The target was the MrpR C-terminal catalytic domain-containing protein from Paenibacillus: MTNLTLENLYFIERQCLNPQDAIIIRLLMEGVEIHEIVYLKKDSLDGSNRILTVIDCLEQKRTIKVSERCAELYQNAVKQTHYFFYNDDDPAHRTSVTLKDSPYLIRVCLKDYIANESMIIELDSVILRTIYTRLRSLASFFSLPQISYLTTVRLDMAQKVFA

The starting design was a 79-residue minibinder: DKPISYYIEYTLETLSELQKMVPEDPKYIRLASEYGSILEDLFDLIDNGAQREQADKIRNQLKNLLKEVLEFYEEVKAQ

Predicted structure:
């Protein structure tokens, strides 16, 4: 069985079509957990000092120092306005969908937001679903099913990935 | 009642702590598996357009799971 290496993660990060996907991979490598990524906001990163403020659902707060690469990818993800699908066979005609603007780092496709605009399901739950779906797409695209373990309830596999 | 997102994040945070403490415990494995199953149901609901009755069912499932996860967490901490 092939385990994800740090070199695999660097490769995946650099080959992502979307900064929205690259930043998820980078944050996991920097020690941020999936449930923490859901709550990250565009302004959670102090780019000058490379200090990321992480707040969980219980409003408990921690800070981490992030790499220059992380800060770069964070800003690229913040600026991204359209999400490109990996399953297109023709790069010249690659389809994209609009990302719904919000204060969060990870933004959902506009269609998924509209489907949930009645507020029956909270936006952060839609963001969590979005992260899971995007990582599963990366796993399929790179033929590395271990990427999907980063999203599963088998948290021990995710821990092994970064050991 | 609290929003679904509250139950999701609290359950996930507590399961993450349990995973660090007792990753091989059969009770941890069962609770984590149940959480994954409920999440898949929630994602299906998001994909197909939620009705209040279905969302309330998911909320109640997560509420009950969170209660069980917190009880187990306290048992593990007491050891």
């Amino acid at each position: 069985m092939t385990n994800l290496t740090l070199e695999n993660l660097y490769f995946i990060e650099r080959q992502c079509l979307n900064p929205q996907d690259a930043i998820i991979i980078r944050l996991l490598m920097e020690g941020v957990e999936i449930h923490e990524i859901v709550y990250l906001k565009k302004d959670s990163l102090d780019g000058s000092n490379r200090i990321l403020t992480v707040i969980d659902c219980l409003e408990q707060k921690r800070t981490i120092k992030v790499s220059e690469r992380c800060a770069e990818l964070y800003q690229n993800a913040v600026k991204q306005t359209h999400y490109f699908f990996y399953n297109d066979d023709d790069p010249a005609h690659r389809t994209s969908v609009t990302l719904k603007d919000s204060p969060y780092l990870i933004r959902v496709c506009l269609k998924d937001y509209i489907a949930n605009e009645s507020m029956i399901i909270e936006l952060d739950s839609v963001i969590l679903r979005t992260i899971y779906t995007r990582l599963r797409s990366l796993a399929s695209f790179f033929s590395l099913p271990q990427i999907s373990y980063l999203t599963t309830v088998r948290l021990d596999m995710a821990q092994k990935v970064f050991a | 009642d609290k929003p679904i997102s509250y139950y999701i994040e609290y359950t996930l945070e507590t399961l993450s702590e349990l995973q660090k403490m007792v990753p091989e415990d059969p009770k941890y494995i069962r609770l984590a598996s149940e959480y994954g199953s409920i999440l898949e149901d929630l994602f299906d609901l998001i994909d197909n357009g939620a009705q209040r009755e279905q969302a309330d069912k998911i909320r109640n499932q997560l509420k009950n799971l969170l209660k069980e996860v917190l009880e187990f967490y306290e048992e593990v901490k007491a050891q």

The site was largely helical. The binder's first helix lay against target His35, Cys57, Leu58 and Leu128, while its second covered target Ile121, Arg129 and Tyr132. Binder Glu40 and Asp47 formed salt bridges with target Arg136 and Arg129, respectively. All structures and binding effects here are model predictions, and experiments might show otherwise.

The first design carried Glu13→Lys in helix 1, where the glutamate had no steady target contact. Relative to the start, it was predicted to strengthen the association greatly. Lys13 formed a salt bridge with target Asp56, so the likely benefit was replacing a negative charge near that acid with a complementary one. This became the working design.

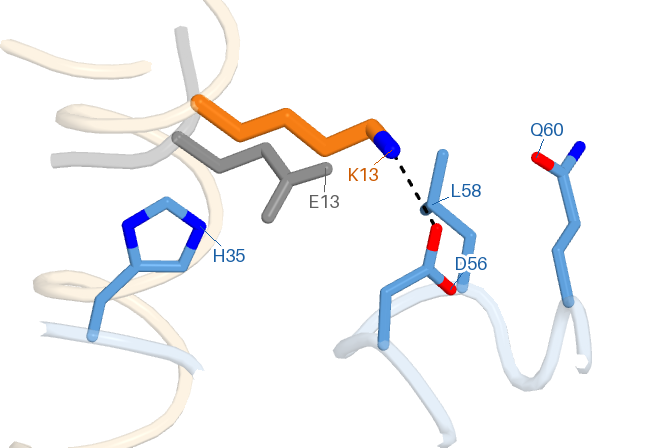
Glu13→Lys near target His35, Asp56, Leu58 and Gln60, with the old side chain gray, the new one orange and target residues blue. Only one of the repeated predictions is pictured each time, with dashes for its possible hydrogen bonds; the text goes by what most predictions agree on, which may be fewer bonds.

Ile4→Trp changed a helix 1 residue whose backbone hydrogen-bonded to target Glu122. The modelled interaction lost strength against the working design. Tryptophan kept that bond, added another to the backbone of target Ile120 and rested on Ile121 and Glu122, but binder Pro3 and Ile46 lost contacts. Accommodating the ring may have cost more than it returned, and Ile4 stayed.

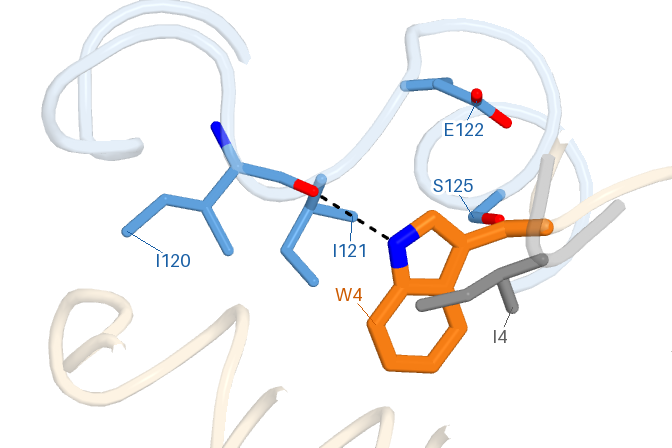
Ile4→Trp beside target Ile120, Ile121, Glu122 and Ser125.

The next design combined Leu12→Met, Tyr35→Phe and Gln51→Asp. Leu12, in helix 1, had touched target His35, Thr152 and Leu155; Tyr35, in helix 2, had met Thr152; and the loop residue Gln51 had grazed Ile120. Together the substitutions left the predicted hold tighter. Met12 settled against target Ile34, His35 and Leu128, Phe35 had no steady contact, and Asp51 remained peripheral. Binder Ser16 also gained a hydrogen bond to target Glu33. Flexible methionine may have suited that patch, but its contribution was not isolated. All three were carried forward.

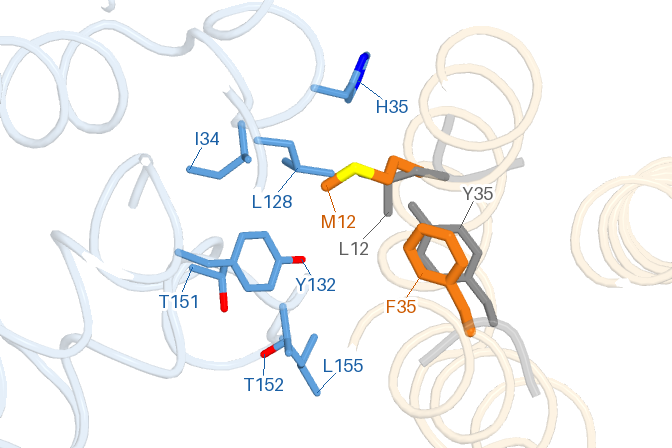
Leu12→Met and Tyr35→Phe, with target residues including Ile34, His35, Leu128 and Thr152.

Leu42→Tyr enlarged a helix 2 side chain that leaned on target Ile121. The variant was expected to roughly equal the working design. Tyrosine retained that contact and hydrogen-bonded to target Ser125, while binder Ile46 lost contacts with target Asn116 and Val126. Gains and losses perhaps cancelled, and Leu42 was retained.

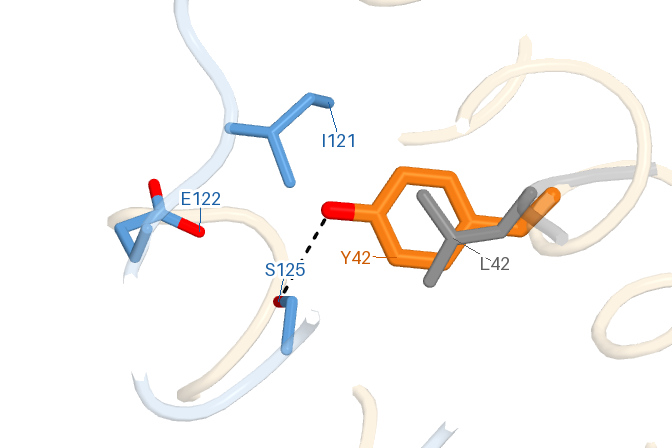
Leu42→Tyr near target Ile121, Glu122 and Ser125.

Leu15→Met, Ala50→Ile and Asp51→Ser came together. Leu15, in helix 1, had no steady partner, while in the loop Ala50 touched target Ile121 and Asp51 brushed Ile120. The computed interface became weaker. Met15 reached target Leu155 and the loop kept its partners, but binder Leu42 and Ile46 lost contacts. The altered loop may have unsettled helix 2, though no single substitution could be blamed. None was kept.

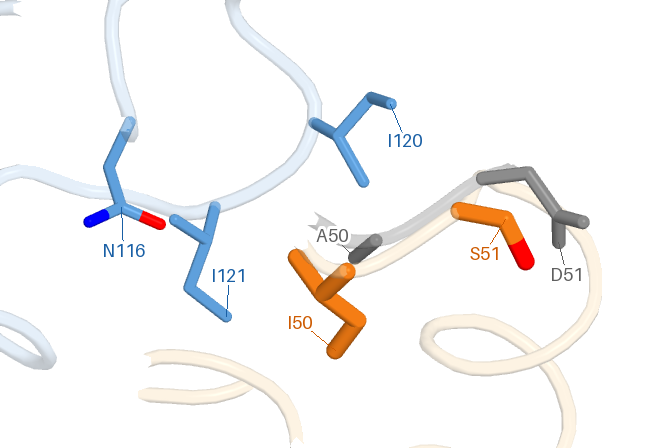
Ala50→Ile and Asp51→Ser beside target Asn116, Ile120 and Ile121.

In helix 2, Leu39→Gly, Glu40→Phe and Leu42→Asp replaced residues that had engaged target Tyr132, Arg136 and Ile121, respectively. The set was predicted to weaken the association greatly. The binder could not be placed reliably, so there were no new contacts to interpret. Plausibly, glycine removed packing and destabilized the helix, phenylalanine forfeited the salt bridge, and aspartate put charge against a nonpolar surface. The working design stood.

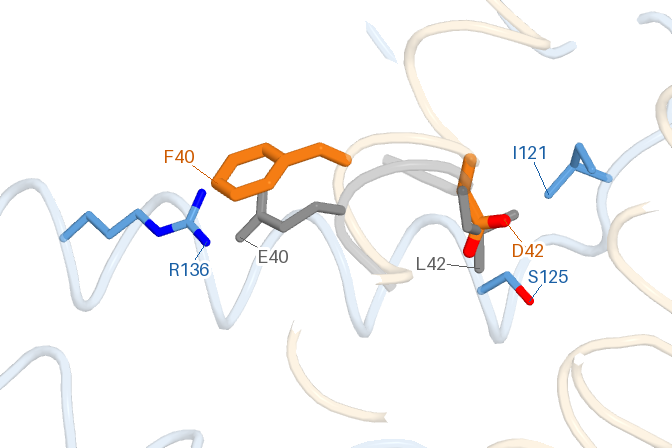
Glu40→Phe and Leu42→Asp laid onto the earlier design's pose, near target Ile121, Ser125 and Arg136.

In helix 1, Tyr6→Leu, Glu9→Asp and Met12→Glu were combined. Tyr6 had touched target Leu58; Glu9 had met His35, Tyr39, Asp56 and Cys57; and Met12 had covered Ile34, His35 and Leu128. The modelled interaction lost a great deal of strength. Leu6 had no steady partner, Asp9 reached only target Tyr39 and Cys57, and Glu12 only His35. Reduced packing and a new charge beside a hydrophobic patch probably both contributed, and the set was dropped.

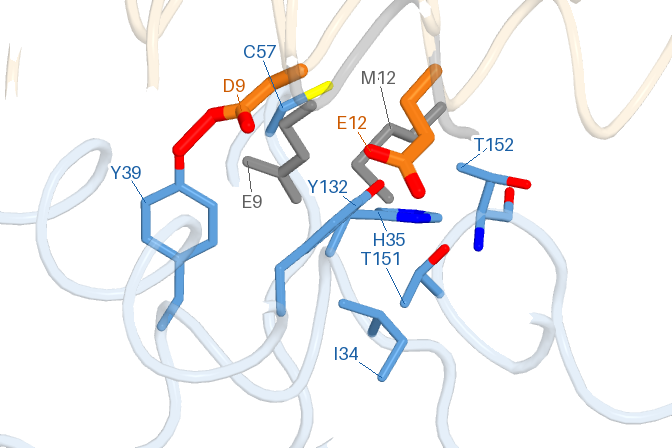
Glu9→Asp and Met12→Glu, with target residues including Ile34, His35, Tyr39 and Cys57.

Glu9→Leu was tried alone. Besides its packing around target His35 and Tyr39, the glutamate had hydrogen-bonded to the backbone of Cys57. The substitution left the predicted hold tighter. Leucine gave up that bond but nestled among target His35, Val38, Tyr39 and Cys57. Burying a carboxylate means stripping away its water, so this fairly nonpolar pocket probably suited leucine better. Leu9 joined the working design.

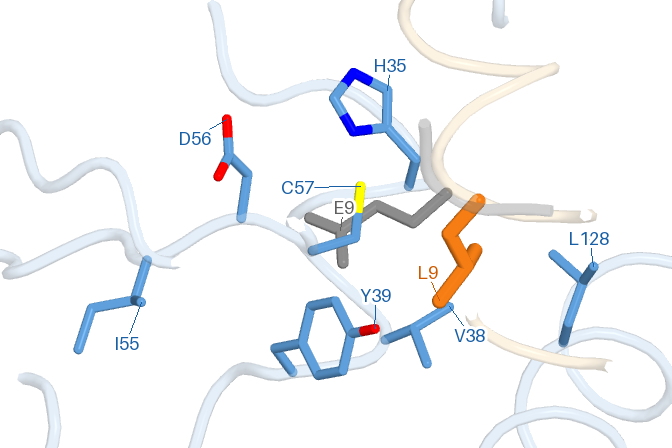
Glu9→Leu among target residues including His35, Val38, Tyr39 and Cys57.

Met12→Trp put a large ring where methionine had contacted target Ile34, His35 and Leu128. This variant was expected to fall far short of the working design. Tryptophan kept those partners and added target Thr151, yet binder Leu39 and Leu42 came away from target Tyr132 and Ile121. Its bulk may have wedged the neighbouring helix out of position. Met12 stayed.

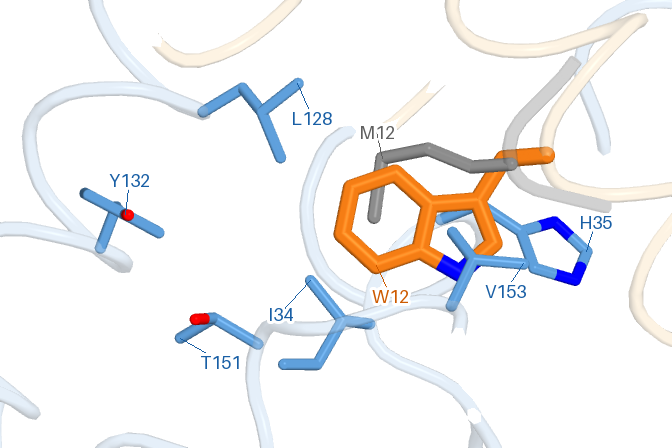
Met12→Trp with target residues including Ile34, His35, Leu128 and Thr151.

Gln19→Ala shortened a helix 1 residue that only skimmed target Thr152. The computed interface became neither clearly stronger nor weaker. Alanine touched target Leu155 and the other contacts held, suggesting that the glutamine contributed little. The substitution was not adopted.

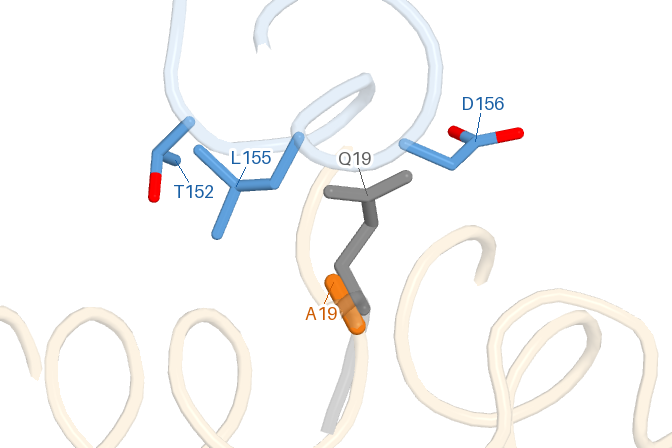
Gln19→Ala near target Thr152, Leu155 and Asp156.

Phe43→Tyr added a hydroxyl to the helix 2 ring seated against target Leu128, Arg129 and Tyr132. It was predicted to weaken the association greatly. The ring lost target Leu128, binder Leu39 lost Tyr132, and the salt bridge from binder Glu40 to target Arg136 disappeared. A snug pocket probably had neither room nor a partner for the hydroxyl, which would explain why so small a change disturbed the neighbours. Phe43 was retained.

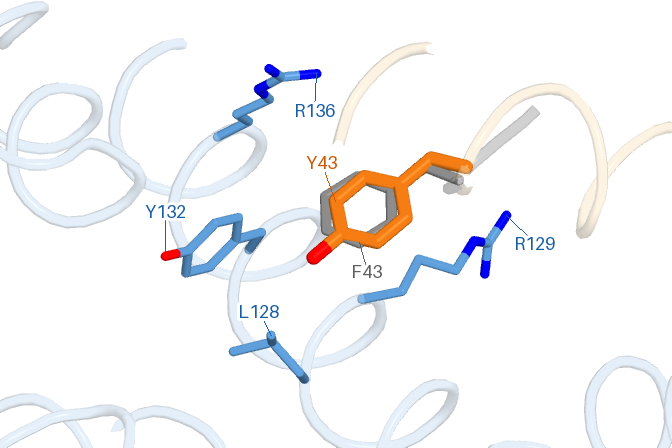
Phe43→Tyr against target Leu128, Arg129, Tyr132 and Arg136.

Arg52→Ala trimmed a helix 3 side chain that rested on target Ile120. The modelled interaction kept about the same strength. Alanine scarcely reached Ile120, which suggested that this edge contact was dispensable. The working design was unchanged.

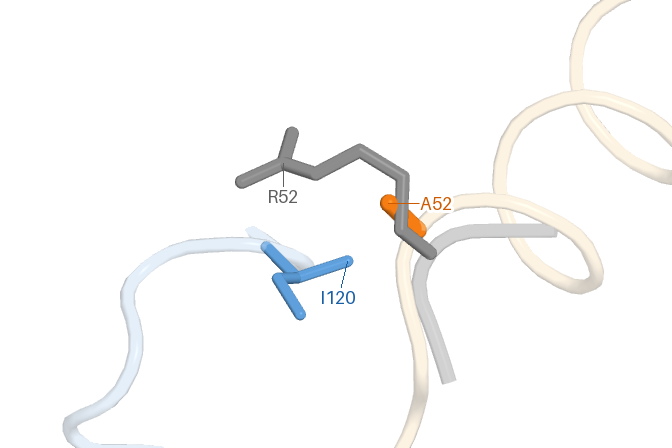
Arg52→Ala beside target Ile120.

Another design combined Met12→Leu, Gln19→Glu and Arg52→Glu. Met12 had lain on target Ile34, His35 and Leu128, Gln19 had grazed Thr152, and Arg52 had touched Ile120. The predicted hold remained about as it was. Leu12 contacted only target His35, but binder Leu9 picked up Leu128, perhaps compensating, and both glutamates kept their predecessors' contacts. Leucine thus seemed acceptable at position 12, a reason for caution in crediting the earlier gain to methionine alone. The set was not carried forward.

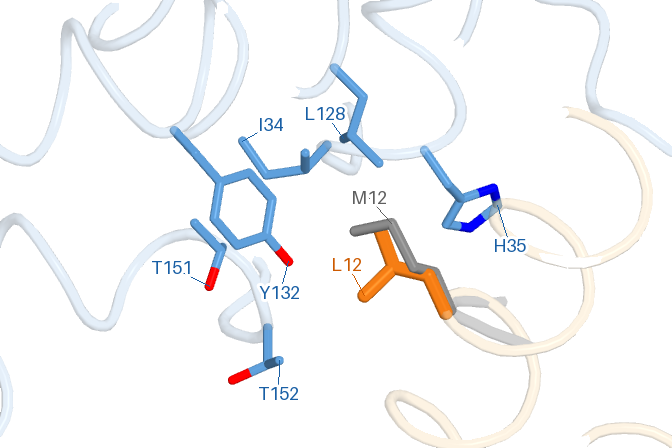
Met12→Leu with target residues including Ile34, His35 and Leu128.

Ile4→Tyr returned to the position whose backbone bonded to target Glu122. The variant was expected to fall short of the working design. Tyrosine preserved the bond and lay against target Ile121 and Glu122, while binder Ile46 lost target Ser125. As with tryptophan, an aromatic ring here may have disturbed the seating of helix 2. Ile4 remained.

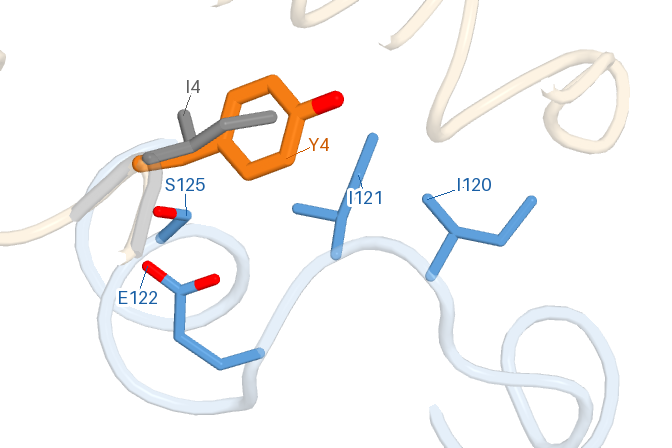
Ile4→Tyr beside target Ile120, Ile121, Glu122 and Ser125.

Ser5→Lys, Lys20→Trp and Ile46→Ala were made together. In helix 1, Ser5 had hydrogen-bonded to target Glu122 and touched Asp124, and Lys20 had paired with target Glu33 while lying near the like-charged Arg154. In helix 2, Ile46 had covered target Ile121, Ser125 and Arg129. The computed interface became much weaker, and the binder shifted. Lys5 formed salt bridges with target Glu122 and Asp124, but Trp20 traded the Glu33 pairing for contact with Asp156, and Ala46 made only glancing contacts. Lost packing and the lost pairing plausibly outweighed the new bridges, although the effects could not be separated. None was kept.

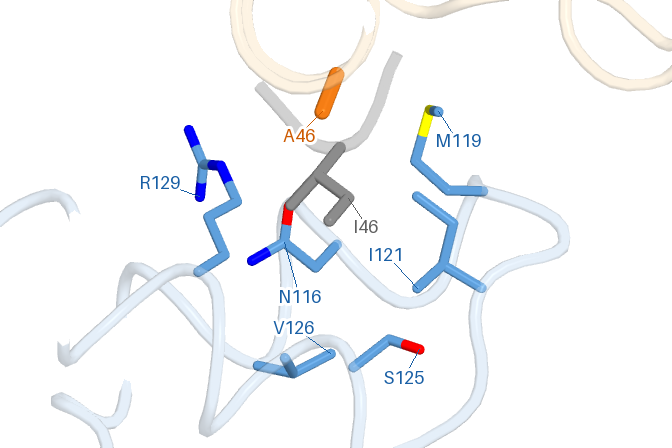
Ile46→Ala among target residues including Ile121, Ser125 and Arg129.

The best design overall carried Glu9→Leu, Leu12→Met, Glu13→Lys, Tyr35→Phe and Gln51→Asp. It was predicted to bind far better than the start, with a confidently modelled interface.

Its sequence was: DKPISYYILYTMKTLSELQKMVPEDPKYIRLASEFGSILEDLFDLIDNGADREQADKIRNQLKNLLKEVLEFYEEVKAQ

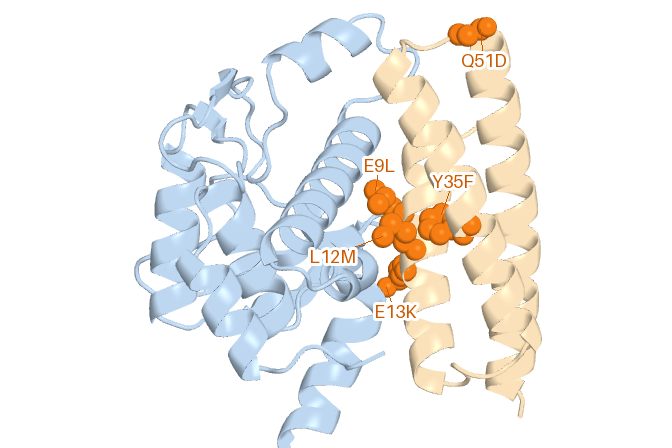
The whole final complex, with the target pale blue, the binder pale orange and side chains that differ from the start as orange spheres.

For this target, the predictions favored a first helix with a positive charge at position 13, facing target Asp56, and an aliphatic side chain at position 9, among target His35, Val38, Tyr39 and Cys57. Each preference was supported by a lone substitution. Position 12 suited a medium-sized hydrophobic residue, methionine or apparently leucine. On the second helix, the predictions favored phenylalanine at 43 against target Leu128, Arg129 and Tyr132. Around it, the best design kept nonpolar residues at 39, 42 and 46 and acids at 40 and 47 opposite the target's arginines, though their individual worth was less certain. Binder positions 19 and 52 were tolerant, and 42 accepted tyrosine.

The predictions disfavored large aromatics at 4, tryptophan at 12 and tyrosine at 43. Evidence from combined substitutions also argued against acids at 12 or 42 and against cutting back the side chains at 39 or 46. Extra contacts at one position generally brought no predicted benefit when they came at the expense of the second helix's packing.